Researcher: The target is the tryptophan-rich protein from Nostoc.

Target sequence: MTKKQKFPYLLGSKWTAQKKVDGWRHFQVVNRKNQGKWVYAEMVAACDPKVRFWINAKLLQDNSQWQAGWQTLQQIDELQQS

Starting binder: MSELERKVEELKKKGYEIIKLRKVKKGNTLEEVYVAIKGNRVVLAVSLEGFAEVRGFKASKKALKKLRKLKKEGVDPNKSVQEIVSEVRKILSQ

Modeller: Every structure and binding outcome here is computed rather than measured.

Researcher: How does predicted affinity change with the binder mutation R55W?

Modeller: It falls, so the starting design remains our template. Arg55, on the binder's fourth strand, rests against the target's Gly23 and Trp24. Tryptophan keeps those contacts and also reaches target Asp22, so extra bulk here apparently doesn't pay.

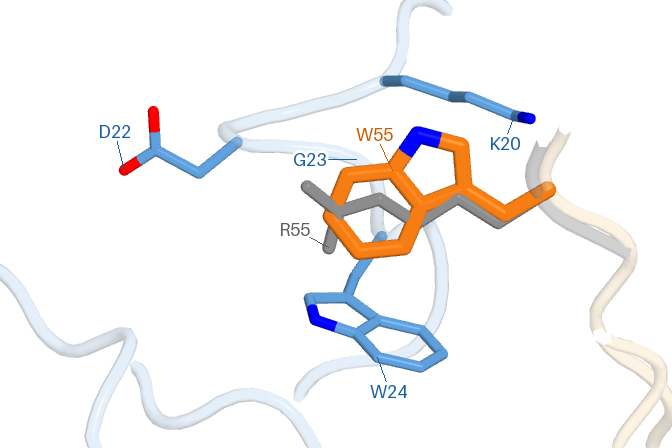
R55W beside target Asp22, Gly23 and Trp24, with the old side chain gray, the new one orange and target residues blue. These views use one predicted model apiece and draw its polar contacts as dashes; the text follows the consensus of the predictions, so the two can differ.

Researcher: Should I expect R55Q to boost binding?

Modeller: Yes, a boost is predicted, and R55Q enters the template. Glutamine keeps the packing and adds a hydrogen bond to the target's Gly23 backbone. Elsewhere, binder Ser86 gains a hydrogen bond to target Lys50, and binder Arg89 gains a salt bridge and a backbone hydrogen bond with target Asp22. A smaller, neutral side chain may let these neighbours settle in.

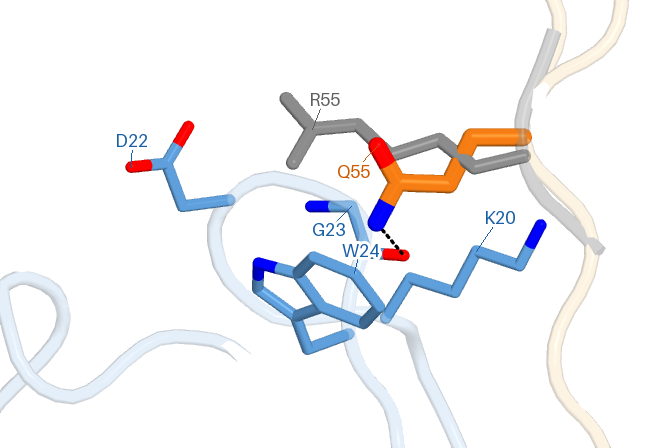
R55Q beside target Asp22, Gly23 and Trp24.

Researcher: Verdict on G39E?

Modeller: Neutral in the prediction, so the template keeps glycine. Neither residue makes a lasting contact with the target from this binder loop.

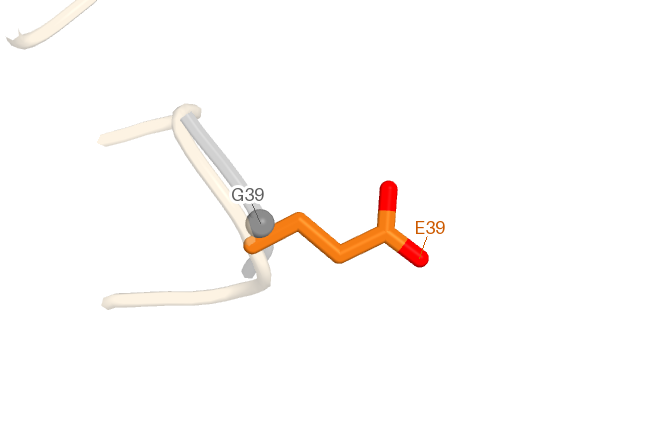
G39E, with no target residue near enough to draw.

Researcher: What happens to binding when the binder carries F51W?

Modeller: Predicted binding deteriorates sharply, and Phe51 stays. From the fourth strand, it nestles against the target's His26, Ala46, Cys47 and Trp70. Tryptophan touches the same residues, but binder Val46, Leu48 and Gln82 lose their packing against target Cys47, Ala46 and Pro49, respectively. The larger ring probably wedges the surfaces apart.

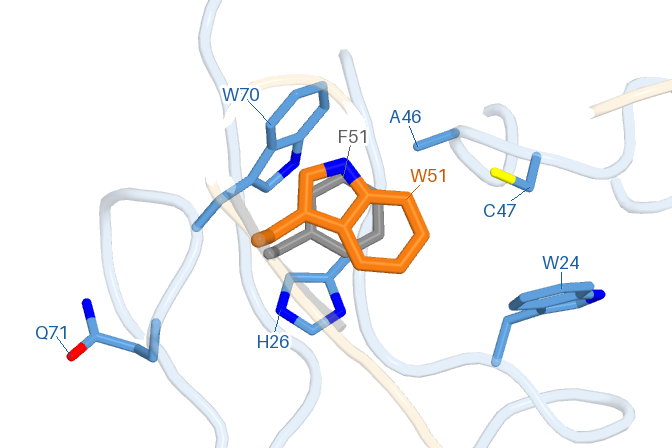
F51W among target His26, Ala46, Cys47 and Trp70.

Researcher: True or false: compared with the template, K13E, G56P and S93K together change binding very little.

Modeller: False; modelled binding improves, and all three join the template. Lys93, on the binder's third helix, forms a salt bridge with target Asp22, where serine had no stable contact. Pro56, on the fourth strand, just grazes target Lys20, and position 13 on the first helix remains out of contact. The new charge pair may help, but this trial can't assign the credit.

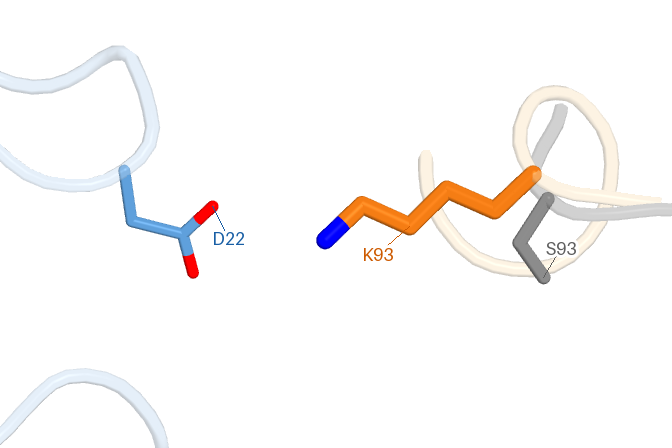
S93K beside target Asp22.

Researcher: Describe the change in predicted affinity from R6K.

Modeller: It holds steady, and Arg6 stays. The swap preserves a positive charge on the binder's first helix, and neither side chain engages the target.

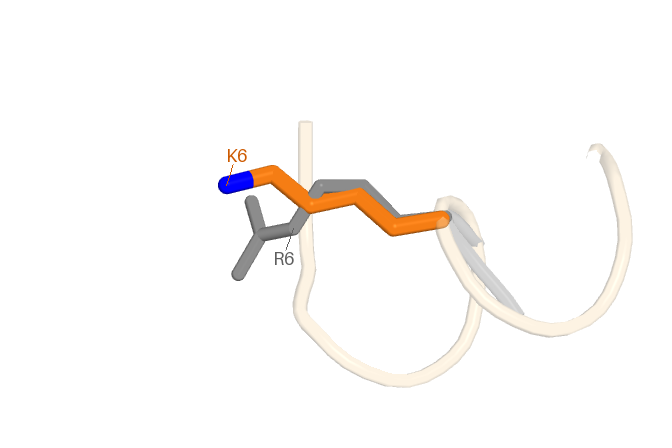
R6K, with no target residue close enough to show.

Researcher: Should I expect V75I to boost binding?

Modeller: No, expect essentially no change. This binder loop position has no persistent target contact with or without the extra carbon, and the template keeps valine.

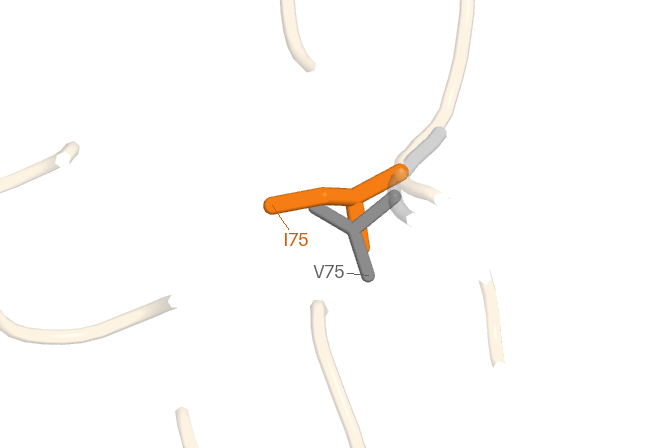
V75I, with no target residue within drawing range.

Researcher: Verdict on P56L, V85F and K93H together?

Modeller: Strongly detrimental in the prediction, so none is kept. In the template, Pro56 brushes target Lys20, Val85 leans on target Trp24, and Lys93 pairs with target Asp22. The mutant can't be placed reliably on the target, so there are no new contacts to interpret. Phenylalanine might crowd Trp24, but that is only a guess.

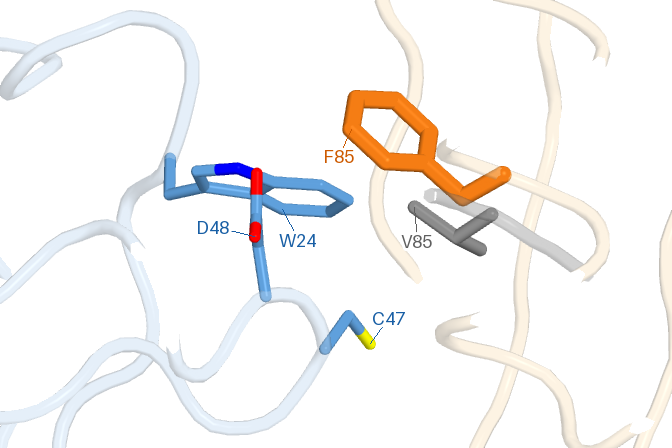
V85F with target Trp24, Cys47 and Asp48.

Researcher: What happens to binding with R89N?

Modeller: It is predicted to deteriorate, so Arg89 stays. From the third helix, arginine forms salt bridges with target Asp22 and Asp48, hydrogen-bonds to the Asp22 backbone and lies against Trp24. Asparagine manages only a hydrogen bond to Asp48, and binder Lys93 loses its bridge to Asp22 too. A short, uncharged side chain seems poorly matched to this acidic patch.

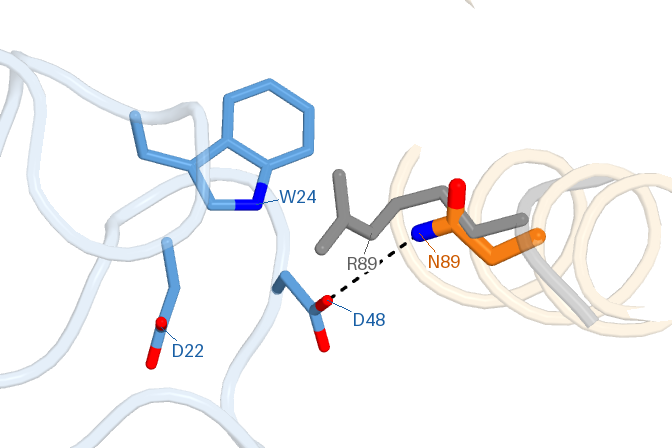
R89N with target Asp22, Trp24 and Asp48.

Researcher: True or false: E53L changes binding very little.

Modeller: False; computed binding deteriorates greatly, and the template keeps Glu53. This fourth-strand glutamate lies along target Trp24, Arg25 and His26, hydrogen-bonding to the backbone of Arg25 and His26 and to the His26 side chain. Leucine retains the packing, but its side chain can't accept hydrogen bonds. That suggests the polar bonds are what make this position valuable.

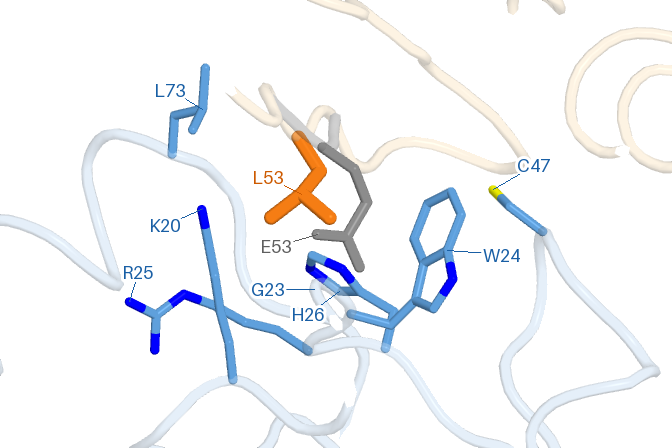
E53L beside target Trp24, Arg25 and His26.

Researcher: How does predicted affinity respond to E49Y?

Modeller: It holds steady, so Glu49 remains. In its binder loop, glutamate forms a salt bridge with target Lys14 and touches Trp70. Tyrosine gives up the bridge, keeps Trp70 and picks up target Ala46, which binder Leu48 lets go of. The gains and losses may roughly cancel.

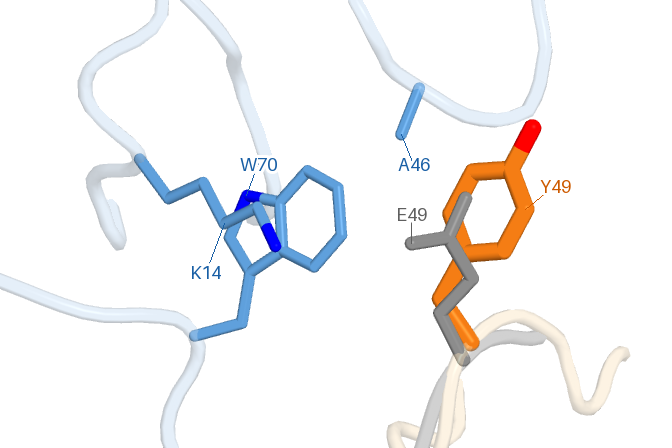
E49Y near target Lys14, Ala46 and Trp70.

Researcher: Should I expect a boost from F51A?

Modeller: No, expect a decline, and the template is unchanged. Alanine still touches target His26 and Trp70 but no longer reaches Ala46 or Cys47. Binder Leu48 also loses target Ala46, and binder Glu49 loses target Lys14 and Trp70. With tryptophan apparently too large and alanine too small, phenylalanine seems to match the space.

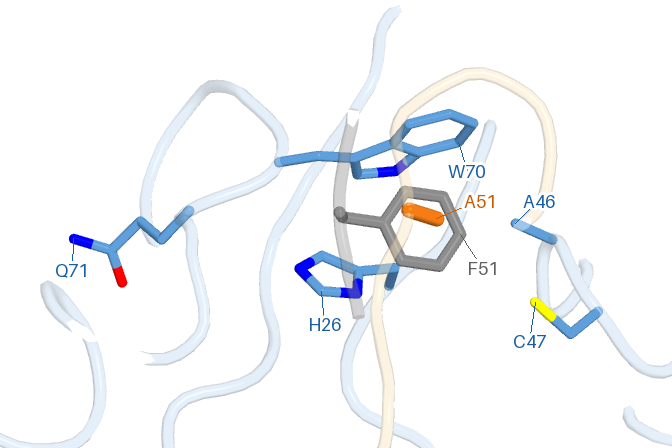
F51A among target His26, Ala46, Cys47 and Trp70.

Researcher: Verdict on R89K?

Modeller: Neutral as modelled, so arginine stays. Lysine keeps the salt bridge to target Asp48 but loses Asp22 and Trp24. Binder Gln55, Ser86 and Lys93 also lose their contacts with target Trp24, Lys50 and Asp22, respectively. Set beside asparagine, this suggests that a positive charge reaching Asp48 matters most, and that the Asp22 contacts are more dispensable than they looked.

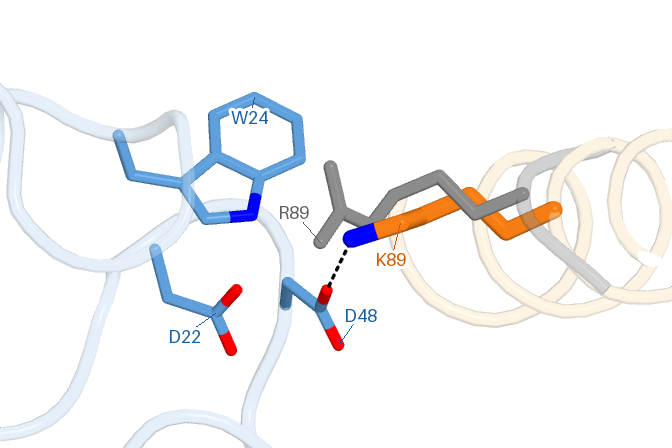
R89K with target Asp22, Trp24 and Asp48.

Researcher: What happens when the binder carries L4V?

Modeller: Predicted binding improves, and Val4 goes into the template. Neither leucine nor valine has a stable target contact at this first-helix position, so the contacts don't explain the gain.

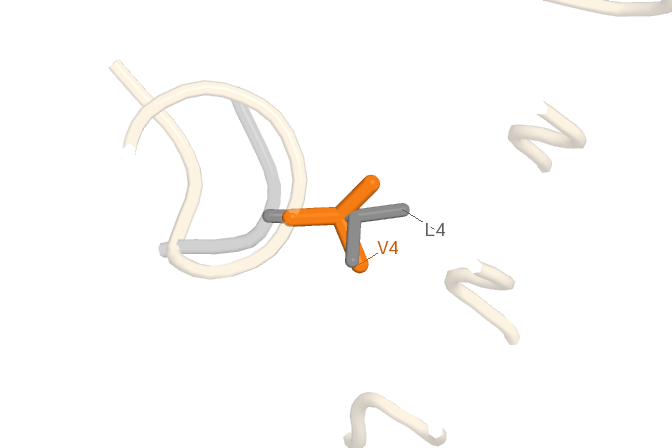
L4V, with no target residue near enough to appear.

Researcher: True or false: E3M, L48F and Q82Y together change binding very little.

Modeller: False; predicted binding deteriorates steeply, and none is adopted. Glu3, on the binder's first helix, rests on target Thr72 and Leu73 and hydrogen-bonds to the backbone of Leu73 and Gln74. Methionine keeps only the Thr72 contact. On the third helix, Tyr82 still meets target Cys47 and Pro49 but lacks glutamine's hydrogen bond to the Ala46 backbone. On the third strand, Phe48 covers target Ala46 and Cys47 as leucine does.

Binder Val54 gains target Leu73, while binder Val46 loses target Cys47 and binder Glu49 loses target Lys14. The missing backbone bonds are a plausible cause, though no mutation is isolated.

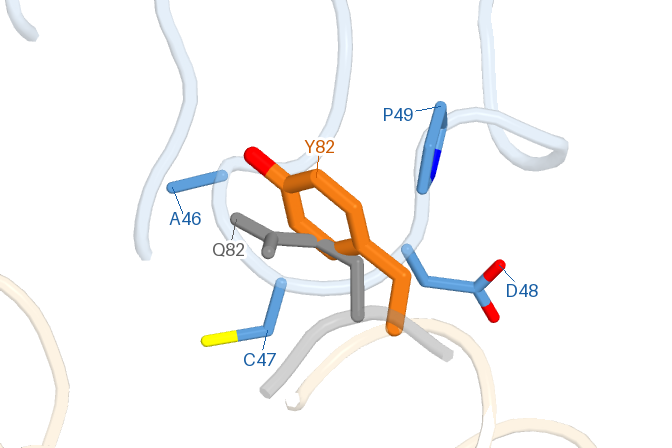
Q82Y beside target Ala46, Cys47, Asp48 and Pro49.

Researcher: Describe the change in predicted affinity from E3H, A52E and Q55R.

Modeller: It falls a long way, so the template stands. Binder His3 only skims target Gln74, giving up glutamate's packing and backbone bonds. On the fourth strand, Glu52 keeps alanine's contact with target Leu73 and adds a hydrogen bond to its backbone. Binder Arg55 retains glutamine's contacts, including the bond to target Gly23, but binder Arg89 loses target Asp22 and Trp24. Both trials that replace Glu3 fare badly, which implicates it without proving the point.

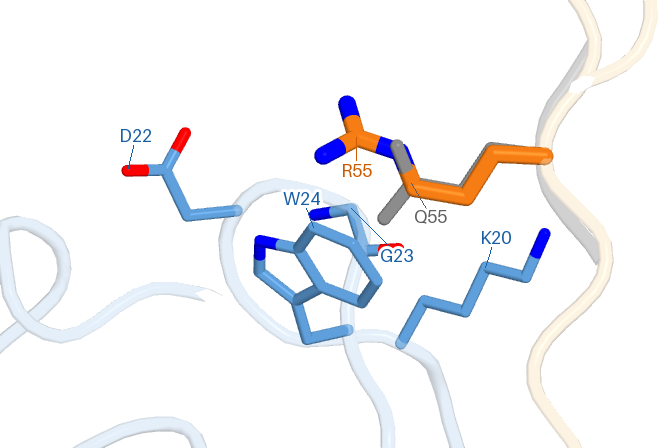
Q55R beside target Asp22, Gly23 and Trp24.

Researcher: Should I expect L48M, F51Q and R89I to boost binding?

Modeller: No, expect a decline, so none is carried forward. Binder Met48 holds target Cys47 but loses Ala46. Binder Gln51 touches target His26 and Trp70 and hydrogen-bonds to His26, but leaves Ala46 and Cys47. Binder Ile89 keeps only target Trp24, having no charge for the aspartates.

Binder Ala52, Glu53 and Val54 gain contacts with target His26, Cys47 and Leu73, respectively. However, binder Glu3 loses its bond to target Gln74, and binder Glu49 loses target Lys14 and Trp70. The decline fits the single mutations at 51 and 89, but the blame can't be divided.

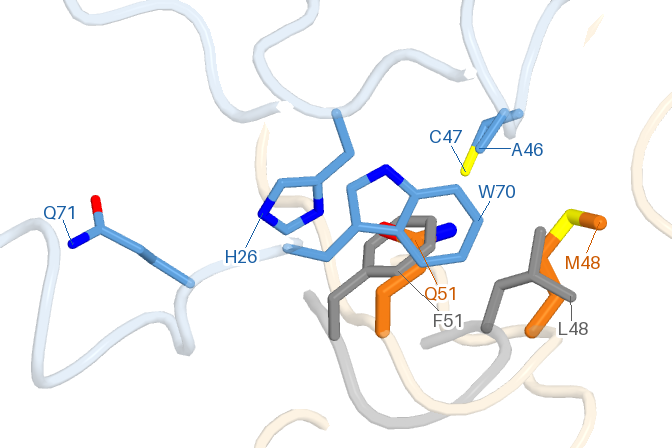
F51Q and L48M near target His26, Ala46, Cys47 and Trp70.

Researcher: Which design comes out best overall?

Modeller: The one carrying L4V, K13E, R55Q, G56P and S93K. Its predicted binding is far better than the starting design's, and its interface is modelled with confidence.

Final binder: MSEVERKVEELKEKGYEIIKLRKVKKGNTLEEVYVAIKGNRVVLAVSLEGFAEVQPFKASKKALKKLRKLKKEGVDPNKSVQEIVSEVRKILKQ

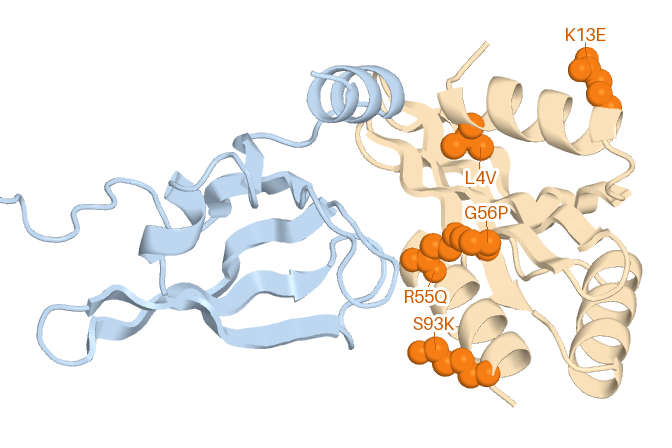
The final complex, with the target pale blue, the binder pale orange and side chains that differ from the start as orange spheres.

Researcher: What does this target want from a binder?

Modeller: The predictions favor an interface centred on the binder's fourth strand. That means phenylalanine at 51 to fit among target His26, Ala46, Cys47 and Trp70, glutamate at 53 to hydrogen-bond with target Arg25 and His26, and glutamine at 55 beside target Gly23 and Trp24. On the third helix, they favor arginine or lysine at 89 to pair with target Asp48.

Less certainly, since the evidence comes from combined mutations, they favor keeping binder Glu3 and Gln82 for their bonds to the target's backbone, and modest hydrophobic side chains at 48 and 85. Position 49 tolerates tyrosine, and valine at 4 helps for no visible reason. They disfavor tryptophan at 51 or 55, a tiny side chain at 51, a nonpolar one at 53, and losing the charge at 89.